User: The target is threonylcarbamoyl-AMP synthase from Pseudomonas putida.

Target sequence: MVSSFRVQQAAREIRAGAVIAYPTEAVWGLGCDPWNEDAVYRLLALKSRPVDKGLILIADNIRQFDFLFEDFPEDWIDRMGSTWPGPNTWLVPHQDLLPEWVTGQHDTVALRVSDHPVVRELCALVGPLISTSCNPGGRPAAKTRLRVEQYFHGQLDLVLGGALGGRKNPSVIRNLATGEVVRPG

Starting binder: GLEEAKRIAYRSLKKIIHLVKPLNKKGLHALQFIRYEVSQGEGYLELVEHVRESLKELKKVISKSNFKKVKAIAKEAIELIKEVEKEDKKERAQ

Folding the sequences together gives this model.
């Protein structure tokens, strides 16, 4: 069990531009402050991931994404809210309200509200976070802290301890405007 | 109330973002972050200060002609936010 003190330490590191690893529901996540360009590019370099592919934002609750939802139909908000917190990622029109190092070359941004207690506490302190699997490109997602250390020893600013949630599969990805299932869970 | 004032700031900053997007990347990124900070705001004064901050950032990086358009949008937003605050104070006093 991760102490509140350690989560607060991680929050301070994130605000300072840290790239950190943390447990999520199914796999270890890699994350940083989405508003910090240098941190996001450091994270992308660690993964050998092109910026054009875009990244996921993860949050404690749907209200942390309210700044993106201006003029959305109420049924769009209801759809997302009915699946969250949980293993559903929604592709949401970003309306140019987020920088390209988050959205990549897409017209949408991937959003998820987590039910993992470590993620929720961390996001409650710092707001939405960049989230991606904690592995270099082409390698399996890390399912243990040991694997995180093997992949990234000495390169991460912090590895926030804790247990994974009980889920085996990644989230379902759905397009909000069309309803299309882009990736089954 | 405060939520109405936030909506005024949101809409004004979104208009400004779309005007600035083809003009200046640094300005665009600053505006995107300032608008996010508005969403985190907890008071009328803080909202007004965020809208003013957008003007400060943009004055350095876009033309006088484009800044004039942005300034008009921002000033209107600030006036409306202050009007909402005034009405909010009246309602609480009743």
């Amino acid at each position: 069990m991760v102490s509140s003190f350690r989560v607060q330490q991680a929050a301070r590191e994130i605000r300072a531009g840290a790239v950190i690893a943390y447990p999520t529901e199914a796999v270890w996540g890699l994350g940083c402050d989405p508003w910090n360009e240098d941190a996001v590019y450091r994270l992308l370099a660690l993964k050998s991931r092109p910026v054009d592919k875009g990244l996921i934002l993860i949050a404690d609750n749907i209200r942390q994404f309210d700044f993106l939802f201006e003029d959305f139909p109420e049924d769009w908000i209801d759809r997302m809210g009915s699946t969250w917190p949980g293993p559903n990622t929604w592709l949401v029109p970003h309306q140019d309200l987020l920088p390209e190092w988050v959205t990549g070359q897409h017209d949408t941004v991937a959003l998820r509200v987590s039910d993992h207690p470590v993620v929720r506490e961390l996001c409650a302190l710092v707001g939405p976070l960049i989230s991606t699997s904690c592995n270099p490109g082409g390698r399996p997602a890390a399912k243990t802290r040991l694997r995180v250390e093997q992949y990234f020893h000495g390169q991460l600013d912090l590895v926030l301890g804790g247990a994974l949630g009980g889920r085996k599969n990644p989230s379902v990805i759905r397009n909000l405007a069309t309803g299309e299932v882009v990736r089954p869970g | 109330g405060l939520e109405e004032a936030k909506r005024i700031a949101y809409r004004s900053l979104k208009k400004i973002i779309h005007l600035v997007k083809p003009l200046n990347k640094k300005g665009l990124h600053a505006l995107q972050f300032i608008r996010y900070e508005v969403s985190q705001g907890e008071g009328y004064l803080e909202l007004v200060e965020h809208v003013r901050e957008s003007l400060k950032e943009l004055k350095k990086v876009i033309s006088k002609s484009n800044f004039k358009k942005v300034k008009a949008i921002a000033k209107e937003a600030i006036e409306l936010i202050k009007e909402v605050e005034k009405e909010d104070k009246k309602e609480r006093a009743q």

Model: All structures and binding effects here are computed estimates that only experiments could confirm.

User: What does K25Y do to the binder?

Model: K25Y is predicted to weaken binding sharply. K25, on the binder's second helix, forms a salt bridge with the target's E100. Tyrosine has no positive charge to offer, which may be why the variant has no reliable modelled placement. The starting design stays.

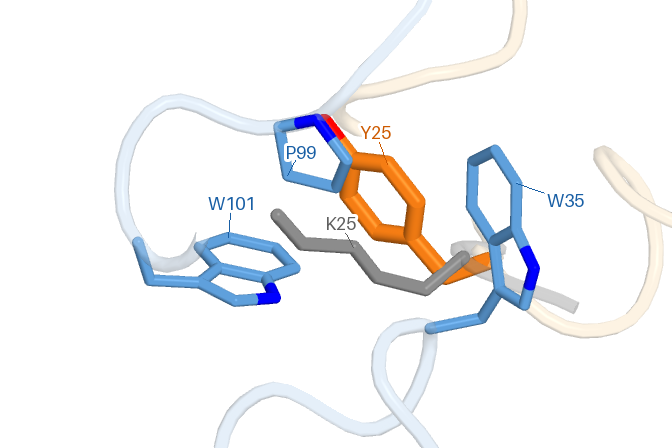
K25Y near target W35, P99 and W101, with the old binder overlaid on the new pose, the old side chain gray, the new one orange and target residues blue. Each close-up shows one of several predicted models, with close polar atoms joined by dashes; the description keeps to bonds found in a majority of the models.

User: What about Q32Y+F33Y, on the same helix?

Model: Q32Y+F33Y is computed to be strongly unfavorable. Binder Q32 hydrogen-bonds to the backbone of target D96 and L98 and rests against L97, L98 and P99 in that loop, while binder F33 meets target W35. With the tyrosines, the complex becomes uncertain, and neither mutation can be blamed alone.

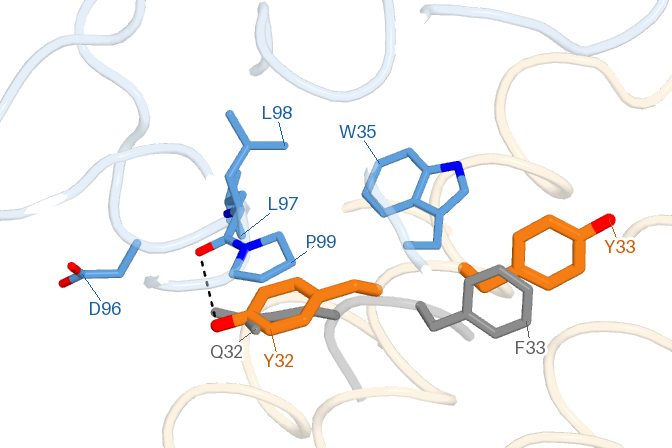
Q32Y+F33Y beside target W35 and D96 through P99.

User: And Q32H by itself?

Model: Q32H underperforms the starting design by a wide margin in silico. No dependable binding arrangement emerges. Histidine can form hydrogen bonds, but its ring probably cannot reproduce the way glutamine's flexible amide meets the target backbone.

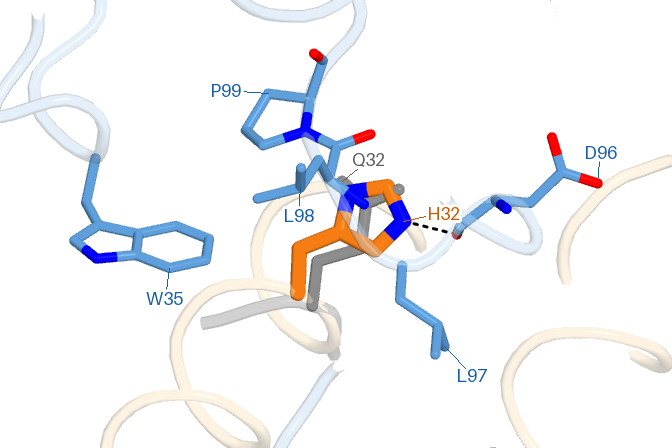
Q32H with target W35 and D96 through P99.

User: How does Q32M compare?

Model: Q32M is predicted to diminish binding relative to the start. Methionine still lies against target L97, L98 and P99, but the backbone hydrogen bonds disappear, a plausible cause. Binder I17 gains contact with target L97, while binder K14 loses its packing, and H18 its hydrogen bond, with target Q95.

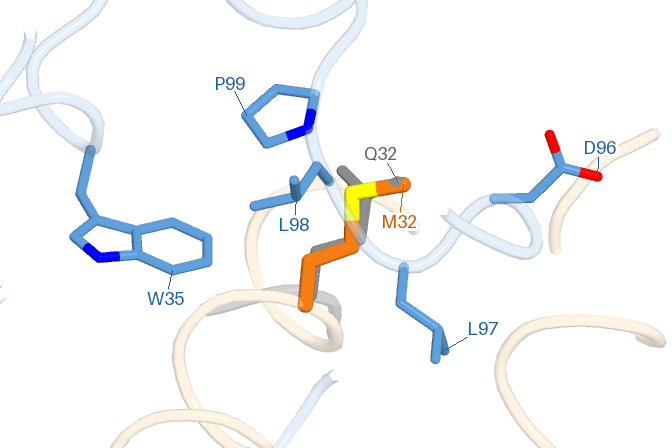
Q32M alongside target W35 and D96 through P99.

User: What happens with H29Y+Y36W?

Model: H29Y+Y36W is computed to be highly unfavorable. In the starting binder, H29 hydrogen-bonds to target E100 and touches W101, and Y36 sits against target W35, F67 and P128. Larger rings may fit these sites poorly, but the new complex is too uncertain to show how.

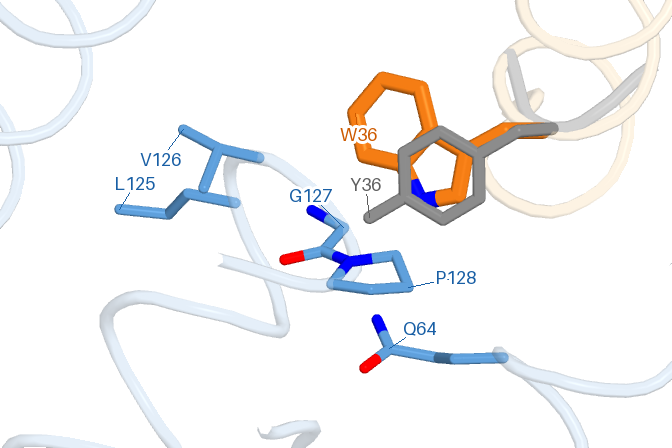
Y36W near target Q64 and L125 through P128, with the old binder overlaid on the new pose.

User: And H18N+Q32I+S39M?

Model: H18N+Q32I+S39M is predicted to weaken binding greatly, leaving no trustworthy placement. Beforehand, H18 on the binder's first helix hydrogen-bonds to the backbone of target Q95 and leans on D96, while binder S39 only grazes target F67. Isoleucine cannot make Q32's side-chain hydrogen bonds, though the mutations' effects are not separable here.

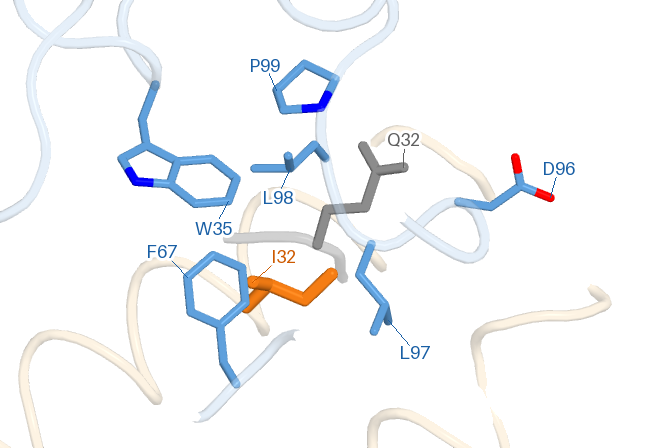
Q32I among target W35, F67 and D96 through P99.

User: What does the charge reversal K21E do?

Model: In silico, K21E underperforms severely. Binder K21, on the first helix, lies against target D96 and forms a salt bridge with it. Glutamate would turn that attraction into repulsion, a likely reason that no convincing complex appears. The start remains the best design so far.

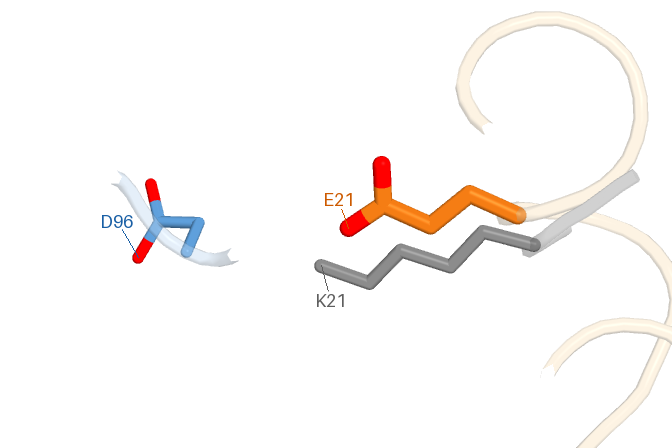
K21E and target D96, with the old binder overlaid on the new pose.

User: How about G41A+R52E?

Model: G41A+R52E is computed to be unfavorable. These positions, in a binder loop and the third helix, make no lasting target contact before or after. Elsewhere, binder Q32, S39 and Q40 gain contacts with target W35, F67 and R63, respectively. However, binder R11 loses its salt bridge to target E70, and binder K14 lets go of target Q95, so the cost may be indirect.

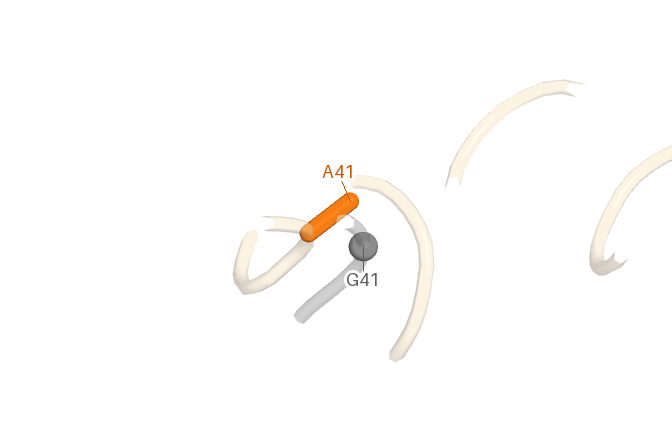
G41A, with no target residue near enough to draw.

User: And R7K?

Model: R7K is predicted to strengthen binding, and this variant becomes the best design so far. The mutation preserves a positive charge on the binder's first helix. Neither side chain steadily engages the target, so the contacts do not explain the gain.

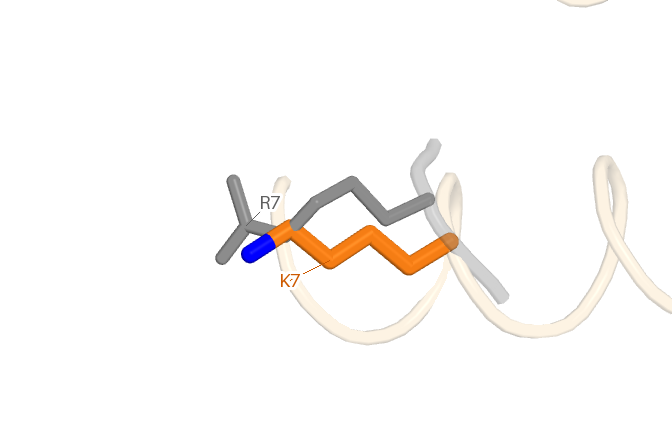
R7K, with no target residue in drawing range.

User: With K7 in place, what does H18K+K21P+H29F do?

Model: H18K+K21P+H29F is predicted to diminish binding drastically, with no reliable arrangement of the partners. Binder H18 only brushes the target in the R7K design, but the other mutations remove K21's salt bridge to target D96 and H29's hydrogen bond to target E100. Proline may also distort the first helix.

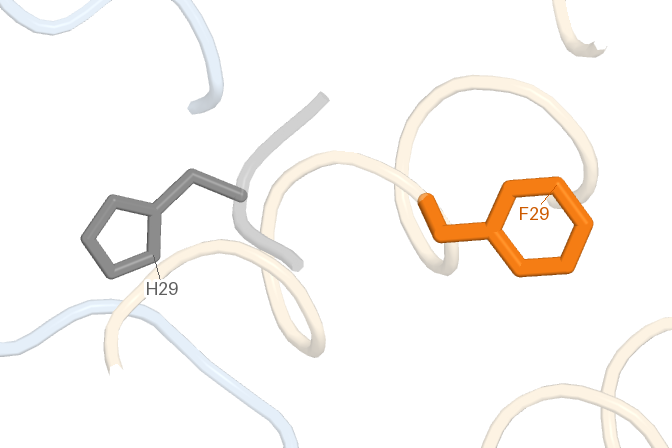
H29F, with the old binder overlaid on the new pose and no target residue close enough to show.

User: What about H29W+Q32L+R35N?

Model: H29W+Q32L+R35N heavily underperforms the R7K design in silico. Binder R35, on the second helix, forms a salt bridge with target E70, hydrogen-bonds to the F67 backbone and touches L97. Changing it along with H29 and Q32 may strip too much polar anchoring from that helix, although the new contacts cannot be established.

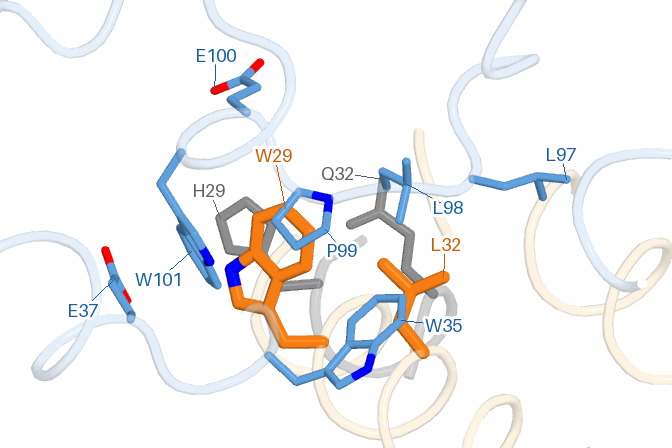
Q32L and H29W with target W35, E37 and L97 through W101.

User: And Y10M+I17R+Q32L?

Model: Y10M+I17R+Q32L is computed to be roughly neutral and is not carried forward. Binder positions 10 and 17 touch the target lightly at most, before and after. L32 keeps packing against target L97 and L98 without the backbone hydrogen bonds. Among other shifts, binder K14 replaces R11 in the salt bridge to target E70, and binder S39 settles against target F67. Glutamine at 32 is thus replaceable in this combination, perhaps through compensation.

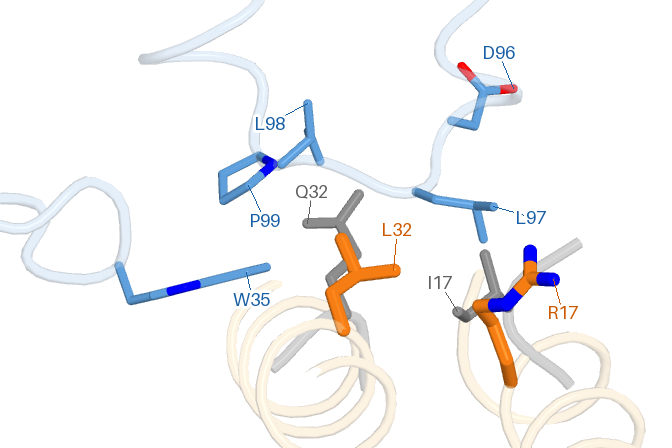
Q32L and I17R beside target W35 and D96 through P99.

User: How does K21R+S39W fare?

Model: K21R+S39W is predicted to weaken binding substantially. Binder R21 preserves the salt bridge to target D96, and W39 spreads across target R63, Q64, D66 and F67, where serine only skimmed F67. Yet binder H29 and Q32 lose their packing against target P99. The bulky ring may shift the second helix, though no variant isolates it. Added contact need not mean a better fit.

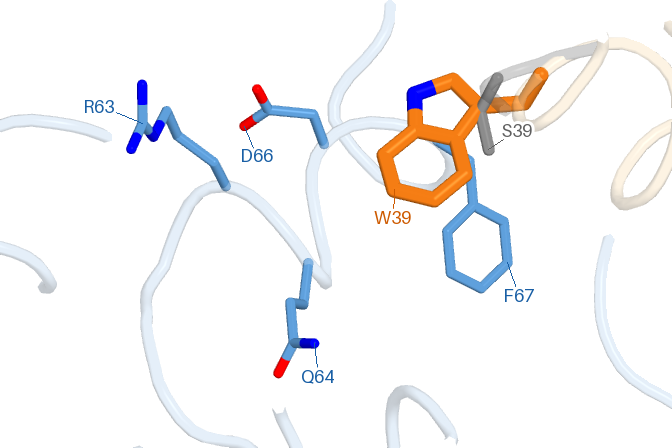
S39W with target R63, Q64, D66 and F67.

User: What does R35H+I73Q do?

Model: R35H+I73Q is predicted to boost binding, and both mutations join R7K in the best design so far. Binder H35 nestles against target F67 and L97, giving up arginine's hydrogen bond and salt bridge, while binder K14 picks up a salt bridge to target E70. A compact ring may suit this hydrophobic patch. Position 73, on the fourth helix, has no stable target contact either way, but its contribution cannot be excluded.

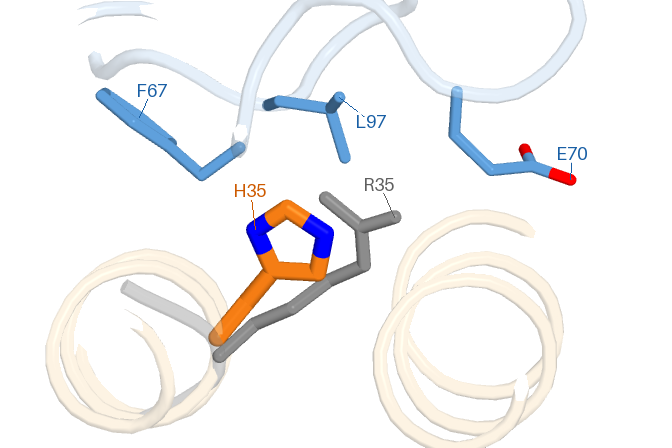
R35H with target F67, E70 and L97.

User: From there, what about K7Y+H35F?

Model: K7Y+H35F is computed to be very unfavorable, and its binding geometry is unresolved. Beforehand, binder K7 just reaches target E70, and H35 rests on target F67 and L97. Losing the charge at 7 or placing a larger, nonpolar ring at 35 could each be responsible.

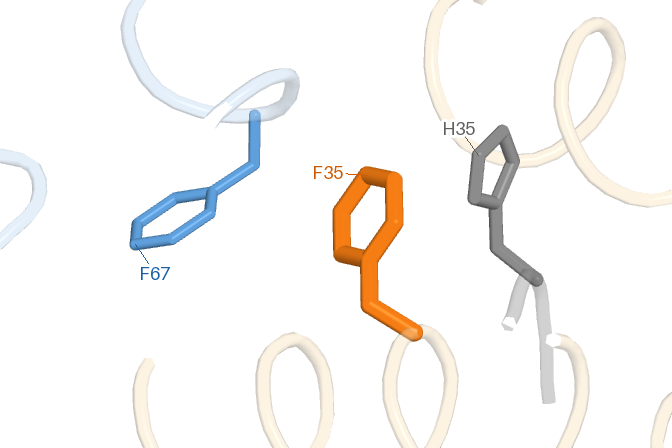
H35F near target F67, with the old binder overlaid on the new pose.

User: And I16L+Q40K+S54T?

Model: I16L+Q40K+S54T outperforms the best design so far in silico and takes its place. These positions lie on the binder's first, second and third helices, and none holds a target contact before or after. Binder Q32 stops packing against target P99, which does not explain the improvement. An effect on the binder's own fold is possible.

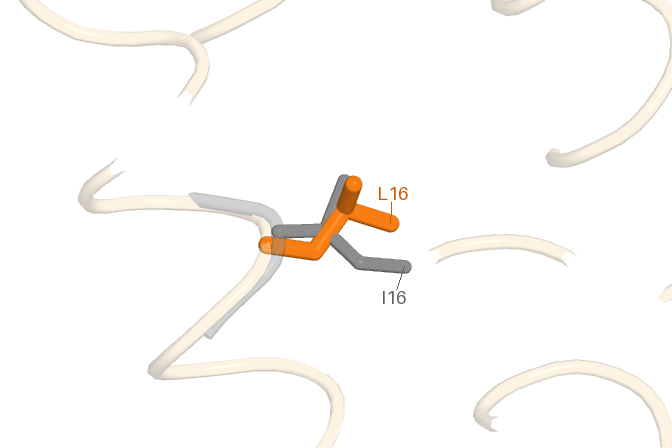
I16L, with no target residue close enough to appear.

User: What does H18N do alone on that design?

Model: H18N is predicted to diminish binding. Histidine hydrogen-bonds to the backbone of target Q95 and lies against D96, whereas the smaller asparagine only grazes D96, perhaps for lack of reach. Binder K14 also loses its contacts with target E70 and L97, although binder R11 gains a salt bridge to target D71. H18 stays.

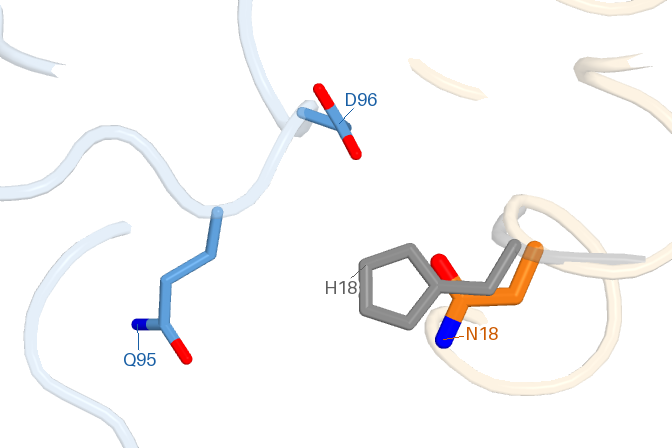
H18N beside target Q95 and D96.

User: And Q32I alone?

Model: Q32I is computed to be strongly unfavorable. Isoleucine keeps the packing against target W35, L97 and L98 but loses the hydrogen bonds to the D96 and L98 backbone. Binder Y10 and R11 also lose packing against target E70. Hydrophobic contact seemingly cannot replace the amide here, and isoleucine's branching may suit the helix poorly.

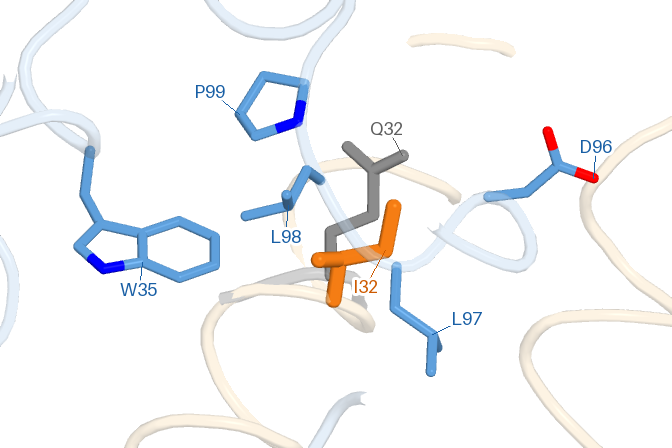
Q32I with target W35 and D96 through P99.

User: Which design is best overall?

Model: The design carrying R7K+I16L+R35H+Q40K+S54T+I73Q far outperforms the start in silico, and its interface is predicted with confidence.

Final binder: GLEEAKKIAYRSLKKLIHLVKPLNKKGLHALQFIHYEVSKGEGYLELVEHVRETLKELKKVISKSNFKKVKAQAKEAIELIKEVEKEDKKERAQ

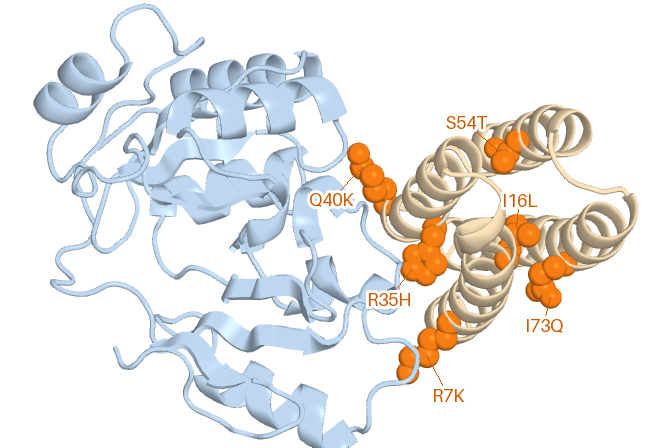
The final complex, with the target pale blue, the binder pale orange and side chains that differ from the start as orange spheres.

User: What does this target want from a binder?

Model: The predictions favor positive side chains facing its acidic residues: binder R11 at target E70, K14 at E70 and D71, K21 at D96, and K25 at E100. They also favor well-placed hydrogen bonds, from binder H18 to the target's Q95 backbone, Q32 to the D96 and L98 backbone, and H29 to E100. Rings at binder Y10, F33, H35 and Y36 cover the hydrophobic surface formed by target W35, F67, L97 and P128.

The predictions disfavor an acid at binder position 21, tyrosine at 25 and asparagine at 18. Glutamine is the safest choice at 32, where only leucine, in one combination, breaks even. Larger rings at 29, 33 and 36, and bulk at 39, appear only in unfavorable combinations, so they warrant caution without individual blame. The favored designs keep most of the polar network, pairing a compact histidine at 35 with changes outside the main contacts.